A tryptophan lies on the surface of the target, a DUF5615 domain-containing protein, offering a binder both a broad aromatic face and a ring NH for hydrogen bonding. The binder here is a nanobody (VHH). All structures and changes in binding described below come from computation, and none has been checked by measurement.

Target sequence: MRFLIDEMFPPVACVRLGELGHDAVHVRDRGVEACPDQDVAAVAAREGRVLVTENVKDFAAERDLVVVCVLKSRLPAQGMGPHLADLLDGWASANSQPYVGLHWPKTSG

Starting nanobody: QLQLVESGGGLVQAGGSMRLSCAASRNISDLQIGWHRQAPGKQRELVAKIIGTVISYADSVKGRFTISRDNTKNTVYLQMNSLKVEDTAVYYCAADDFDAIRAYWGQGTQVTVSS

This is the structural model for those sequences.
């Protein structure tokens, strides 16, 4: 699956997602780190990527975007990147063609 | 907890109209509410959504379907006009709760459009 990982998550998540067979990029690798939400959404839409963010409400009005909400506080602080990648891999396996809109995968806390 | 119950589905001829209702068990004014549909052998798709005053539609239903909300009845509606056979699906109401960090789903209501 193709992902865009938002700035609140560690870029090493993209490395682990690549090892799991996904195409993942971080917002810093697209020059939109610390940019307005509209710029982040535009990259995701242009590249056909699922946006992964903690700030799902800021993207709720987007009409053509698949958004996965993950709270940093519900991931382990050590190994957050690999844990996020494993969560997204599991979600992608269950959602091979996700509908446009918001998705709320369960975290183990 | 939030419970959502869809109603108003059934059989309708092509070109006809139908209104679906989604009754919520509590106030929904602060939630994003959406209608989704799933035809046999197809993936579930977003049809319409409302959050605050912002409304959006899938291109396939734009101009034919209207989402609306009655906050005094905790109910969201989908008015479907000019129905096509391709609109045949199970229709689901969903609510996104940004505070609880989850979605709630109704059981679905069948809409069948005959030619």
């Amino acid at each position: 699956m193709r992902f865009l990982i938002d700035e609140m998550f560690p870029p090493v998540a993209c490395v682990r997602l690549g090892e799991l067979g996904h195409d993942a990029v971080h917002v810093r690798d697209r020059g939109v780190e610390a940019c307005p939400d509209q710029d982040v959404a535009a990259v995701a839409a242009r590249e056909g990527r699922v946006l992964v963010t903690e700030n799902v409400k800021d993207f709720a009005a987007e009409r053509d975007l698949v958004v996965v909400c993950v709270l940093k506080s519900r991931l382990p602080a050590q190994g957050m990147g690999p844990h996020l990648a494993d969560l997204l891999d599991g979600w992608a396996s269950a959602n091979s063609q996700p509908y446009v809109g918001l998705h709320w995968p369960k975290t183990s806390g | 907890q939030l419970q959502l119950v869809e109603s108003g589905g059934g059989l309708v001829q092509a070109g006809g109209s139908m209104r679906l209702s989604c009754a919520a068990s509590r106030n929904i004014s602060d939630l994003q509410i959406g209608w989704h549909r799933q035809a046999p052998g197809k993936q579930r798709e977003l049809v319409a959504k409302i959050i605050g005053t912002v409304i959006s539609y899938a291109d396939s239903v734009k101009g034919r379907f209207t989402i609306s909300r009655d906050n005094t009845k905790n109910t969201v509606y989908l008015q479907m006009n000019s129905l096509k056979v391709e609109d045949t699906a199970v229709y689901y109401c969903a609510a996104d709760d940004f505070d609880a960090i989850r979605a709630y789903w109704g059981q679905g209501t069948q809409v069948t459009v005959s030619s």

Residues are numbered sequentially along each chain, not by an antibody scheme. Initially, the binder's CDR3 surrounds that tryptophan, Trp104, while CDR2 meets the target loop from Ala60 to Arg63 and the framework rests against target Gln97 and Tyr99. Each candidate is built from and compared with the parent sequence, the best design so far. Its mutations carry forward only if it scores above that parent.

## Candidate 1: S56E and D96I

Together, S56E and D96I are predicted to impair binding severely. In the parent, binder Ser56 grazes target Arg63, while Asp96 lies against target Leu102 and Trp104 and hydrogen-bonds to the latter. The candidate cannot be placed reliably on the target. Isoleucine's inability to make that bond is a plausible cause, though S56E may contribute.

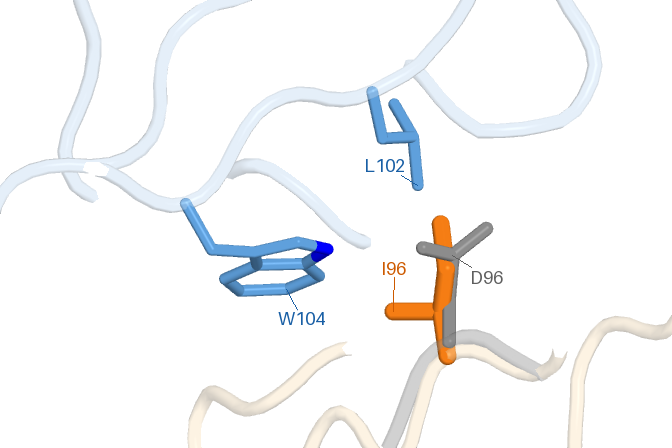
D96I overlaid on the parent's pose, with the old side chain gray, the new one orange, and target Leu102 and Trp104 blue. Only one of the repeated predictions is pictured each time, with dashes for its possible hydrogen bonds; the text follows the consensus of the predictions, so the two can differ.

## Candidate 2: K49D

K49D scores far below the parent sequence. Lys49 in CDR2 hydrogen-bonds to the backbone of target Ala60 and Glu62, and with aspartate no dependable complex emerges. A short, negative side chain is probably a poor partner for carbonyl oxygens, which need a donor.

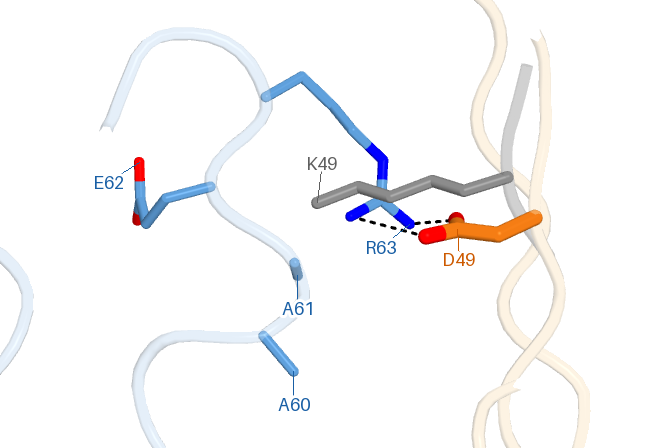
K49D beside target Ala60, Ala61, Glu62 and Arg63.

## Candidate 3: R102S

The predicted effect of R102S is negative. This CDR3 position only brushes target Trp104, whether it holds arginine or serine, so the contacts do not explain the loss.

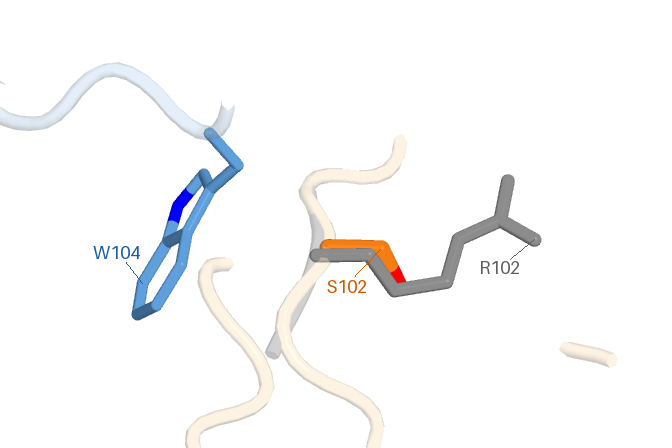
R102S near target Trp104.

## Candidate 4: Q32L and R102E

Combining Q32L with R102E has a strongly negative predicted effect. Both original residues are peripheral: Gln32 in CDR1 skims target Ala60 and Leu102, and binder Arg102 hardly reaches Trp104. Without a trustworthy model of the new complex, this pair alone cannot tell us which mutation does the harm.

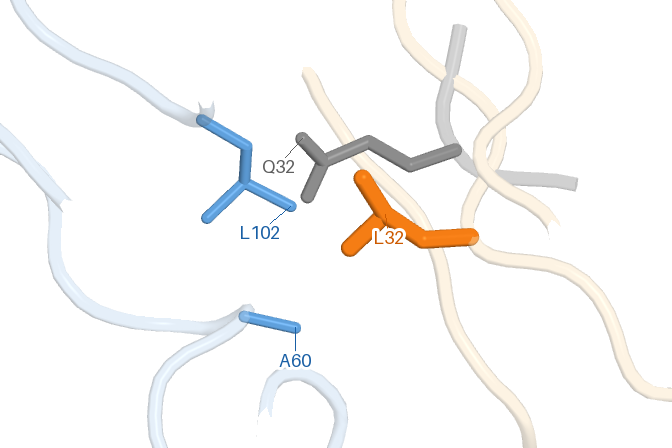
Q32L with target Ala60 and Leu102.

## Candidate 5: K49M

K49M is predicted to impair binding greatly. Methionine approaches lysine in length but cannot donate hydrogen bonds to the target backbone at Ala60 and Glu62, and the binding arrangement becomes uncertain. Taken with K49D, this suggests that lysine's charged amino group is what matters.

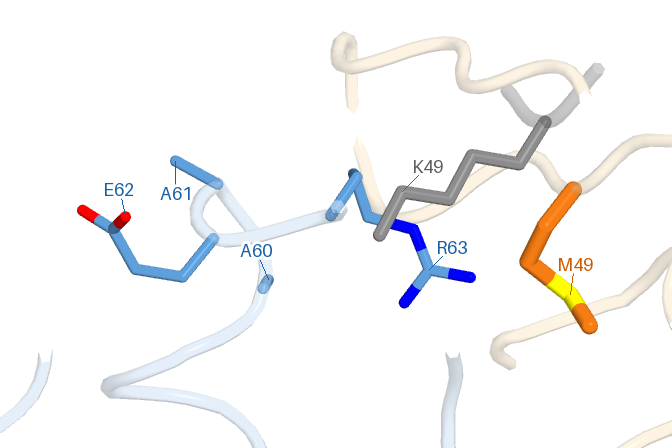
K49M beside the target stretch from Ala60 to Arg63.

## Candidate 6: D96F and R102M

With D96F and R102M, the nanobody scores far below its parent. No reliable placement is found. Binder position 96 again gives up its hydrogen bond to target Trp104, which hydrophobic bulk may be unable to replace, but losing the peripheral Arg102 could also cost something.

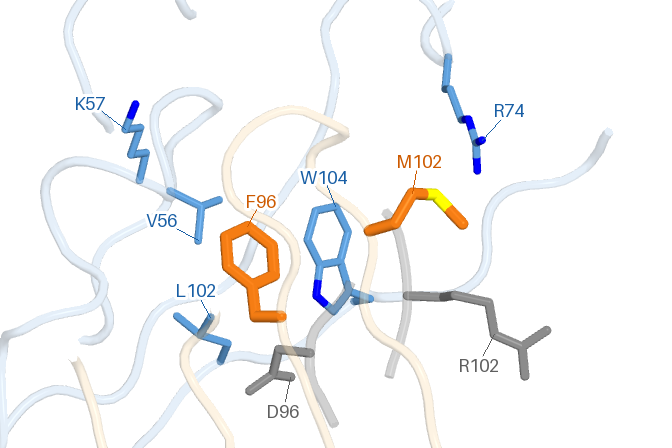
D96F and R102M among target Val56, Lys57, Arg74, Leu102 and Trp104.

## Candidate 7: A103F

For A103F, the predicted effect is strongly negative. Ala103 in CDR3 makes only glancing contact with target Trp104, and the phenylalanine version yields no convincing complex. There may simply be no room for a ring here.

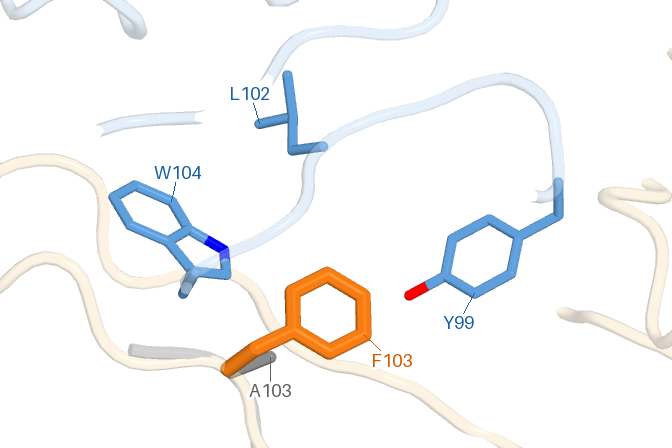
A103F overlaid on the parent's pose, with target Tyr99, Leu102 and Trp104.

## Candidate 8: S56N and I101Q

Together, S56N and I101Q are predicted to improve binding. In CDR2, Asn56 settles against target Arg63, which serine only grazed. In CDR3, Gln101 keeps isoleucine's contacts with target Leu71 and Trp104, and framework Leu46 now meets target Val100. The fuller packing may explain the gain, though neither mutation is tested alone. Both enter the parent sequence.

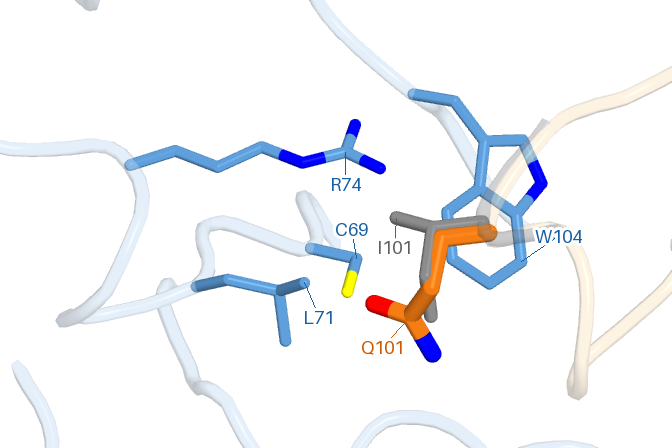
I101Q with target Cys69, Leu71, Arg74 and Trp104.

## Candidate 9: N56D and Y57V

The pair N56D and Y57V scores far below the new parent. Binder Asp56 adds a salt bridge to target Arg63, but Val57 lacks the backbone hydrogen bond that Tyr57 makes to the same arginine. Binder Leu46 also parts from target Val100. The new charge pair apparently cannot offset these losses, perhaps because tyrosine helps position CDR2.

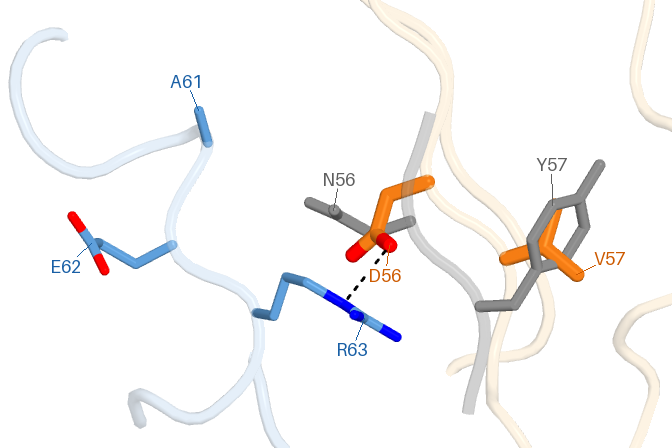
N56D and Y57V beside target Ala61, Glu62 and Arg63.

## Candidate 10: I51F

I51F leaves predicted binding about the same. Ile51 in CDR2 scarcely reaches target Ala60, whereas phenylalanine rests on both Lys57 and Ala60, and binder Gln32 also closes onto Ala60. The added contacts bring no clear benefit, so the parent keeps isoleucine.

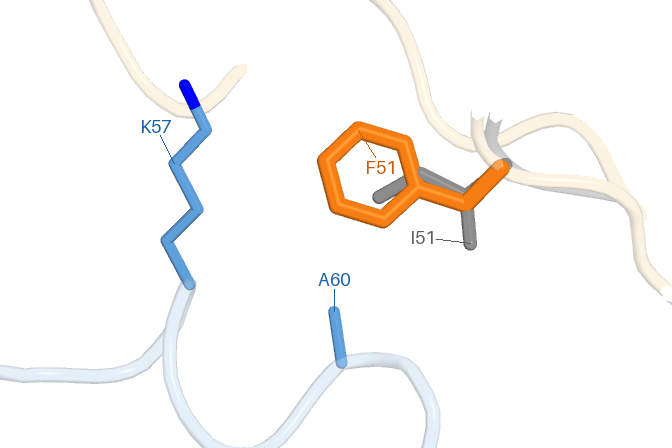
I51F with target Lys57 and Ala60.

## Candidate 11: F98D and R102K

F98D with R102K is predicted to impair binding sharply. Phe98 in CDR3 nestles among target Lys57, Ala60, Leu102 and Trp104, and the candidate has no dependable bound structure. Putting a carboxylate into this largely nonpolar patch seems a likelier cause than the conservative change at the binder's peripheral position 102, but the two are not separated.

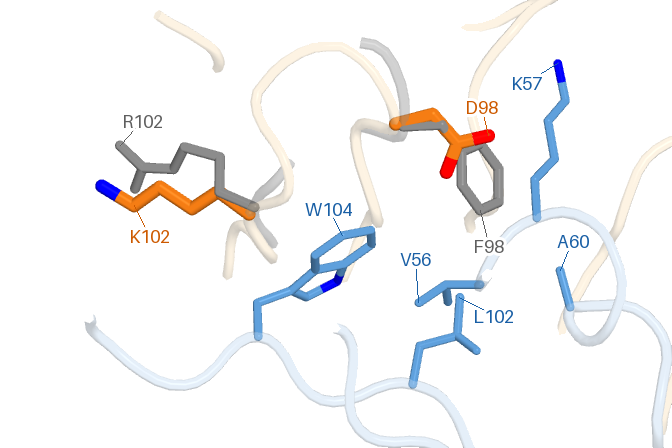
F98D and R102K overlaid on the parent's pose, with target Val56, Lys57, Ala60, Leu102 and Trp104.

## Candidate 12: Q101Y and R102E

The predicted effect of Q101Y plus R102E is negative. Binder Tyr101 retains target Leu71 and Trp104, reaches Val56 and hydrogen-bonds to the Glu54 backbone. The backbone of binder Ala100 also gains a hydrogen bond to target Arg74. However, binder Leu46 loses target Val100, and Glu102 reverses a charge while staying at the fringe of Trp104. Either change might outweigh the gains.

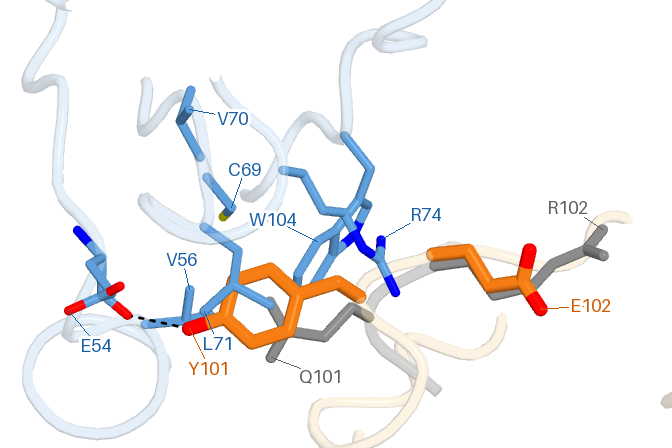
Q101Y and R102E among target residues including Glu54, Val56, Leu71, Arg74 and Trp104.

## Candidate 13: Q32L

On its own, Q32L scores above the parent sequence. Binder Gln32 only skims target Ala60, Ala61 and Leu102, whereas leucine sits against Ala60, probably a better match for that methyl group. This points to R102E as the liability in candidate 4, although the parents differ. Leu32 is carried forward.

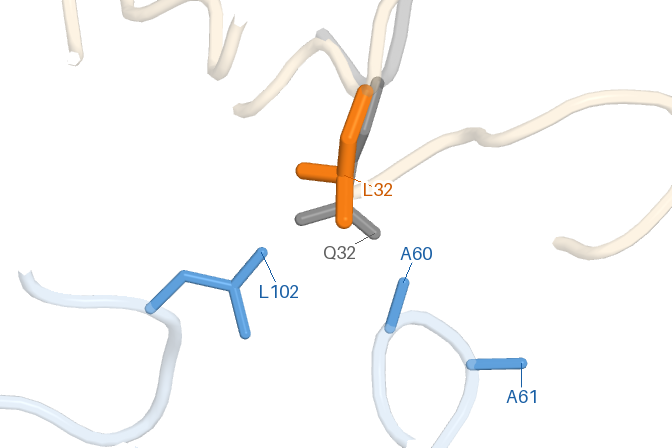
Q32L with target Ala60, Ala61 and Leu102.

## Candidate 14: L32V and R102Y

L32V and R102Y are jointly predicted to impair binding. The shorter valine nearly loses touch with target Ala60, although binder Ile51 now leans on that alanine. Tyr102, like arginine, only brushes target Trp104. Reduced reach at position 32 and the removal of Arg102 are both plausible costs.

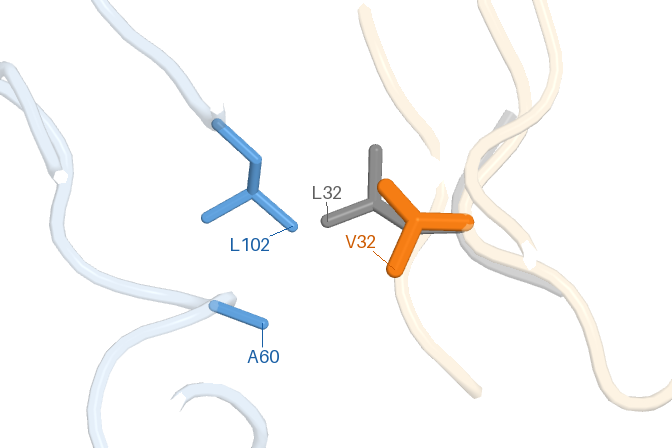
L32V with target Ala60 and Leu102.

## Candidate 15: L31M and I51W

For L31M with I51W, the predicted effect is positive. In this parent, binder Ile51 contacts target Ala61, while tryptophan spreads across Lys57, Ala60 and Ala61. Its broad ring plausibly suits the alanine methyls and lysine's hydrocarbon stem. Position 31 in CDR1 has no persistent target contact before or after, but an indirect contribution remains possible. Both mutations join the parent sequence.

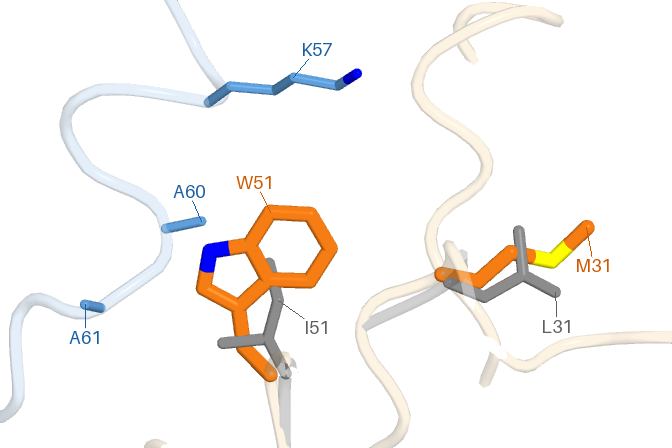
I51W and L31M with target Lys57, Ala60 and Ala61.

## Candidate 16: K49Q and F98T

A candidate carrying K49Q and F98T scores far below the parent. Binder Gln49 keeps the hydrogen bond to the target backbone at Ala60 but loses the one at Glu62. Thr98 holds only target Trp104, giving up Val56, Lys57, Ala60 and Leu102. Binder Leu46 and Trp51 lose target Val100 and Ala61, respectively. A new hydrogen bond from binder Asn56 to the Ala61 backbone seems too little to compensate.

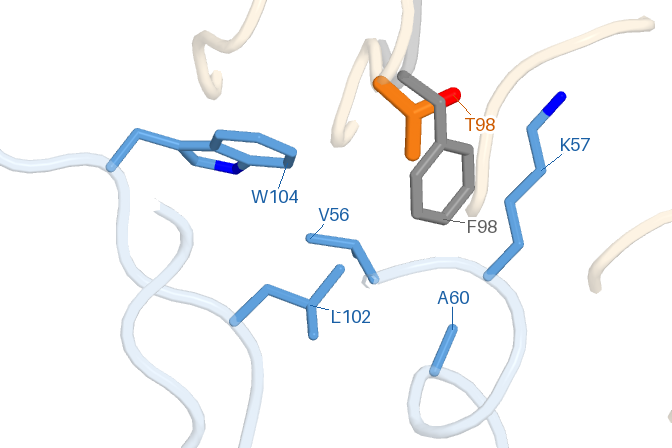
F98T with target Val56, Lys57, Ala60, Leu102 and Trp104.

## Candidate 17: W51Y and Q101Y

The predicted effect of W51Y with Q101Y is roughly neutral. Binder Tyr51 keeps target Lys57 and Ala60 but loses Ala61, while Tyr101 adds target Cys69 to Leu71 and Trp104. A loss and a gain may cancel, or both may be unimportant. The parent stays unchanged.

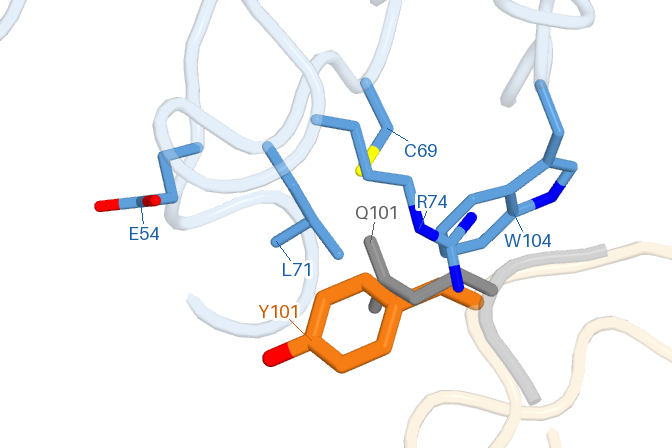
Q101Y with target Glu54, Cys69, Leu71, Arg74 and Trp104.

## Candidate 18: F98Q

F98Q is predicted to impair binding severely. Glutamine still reaches target Val56, Lys57 and Trp104 but misses Ala60 and Leu102, and binder Trp51 slips off target Ala61. This single mutation isolates position 98 and suggests that a flexible polar chain cannot fill the patch as an aromatic ring does.

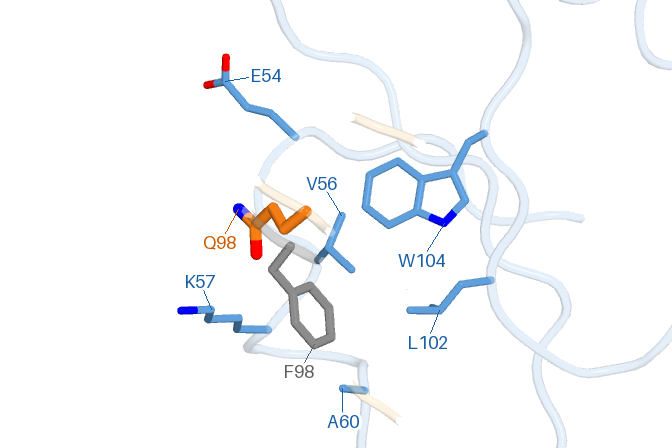
F98Q with target Glu54, Val56, Lys57, Ala60, Leu102 and Trp104.

## What the predictions favor

The best design overall is candidate 15, whose predicted binding is far better than that of the starting nanobody. It carries L31M, Q32L, I51W, S56N and I101Q, and its interface is modelled with confidence.

Final sequence: QLQLVESGGGLVQAGGSMRLSCAASRNISDMLIGWHRQAPGKQRELVAKIWGTVINYADSVKGRFTISRDNTKNTVYLQMNSLKVEDTAVYYCAADDFDAQRAYWGQGTQVTVSS

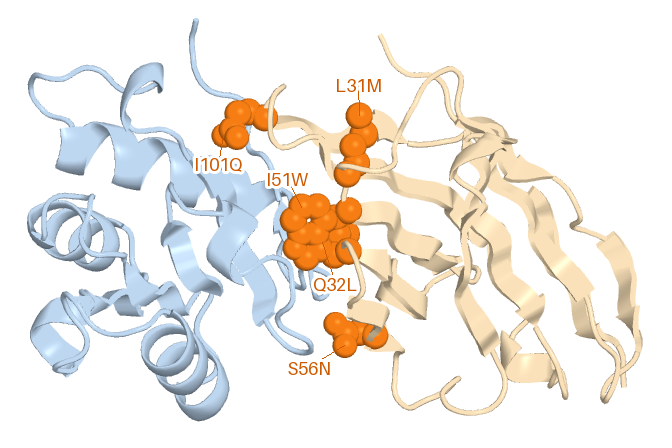
The final complex, with the target pale blue, the binder pale orange and side chains that differ from the start as orange spheres.

The predictions favor a binder anchored by an aromatic Phe98 in the patch beside target Trp104, and by Lys49 donating hydrogen bonds to the target backbone at Ala60 and Glu62. They also support keeping binder Asp96, a hydrogen-bond acceptor for Trp104, and Tyr57, though both are changed only in paired mutations.

Around this core, they favor nonpolar reach from binder Leu32 and a broad ring at position 51 over target Ala60 and its neighbors, along with the pairing of Asn56 by target Arg63 and Gln101 by Leu71. The framework completes the modelled interface, with His36 and Trp105 on target Tyr99, Leu46 on Val100, and Asp59 in a salt bridge with Arg63.

The predictions argue against polar replacements for binder Phe98, removal of the amino group at 49, bulk at 103 and replacement of Arg102, despite its slight contact. Extra contacts alone do not reliably improve predicted binding, especially when existing ones are lost along the way.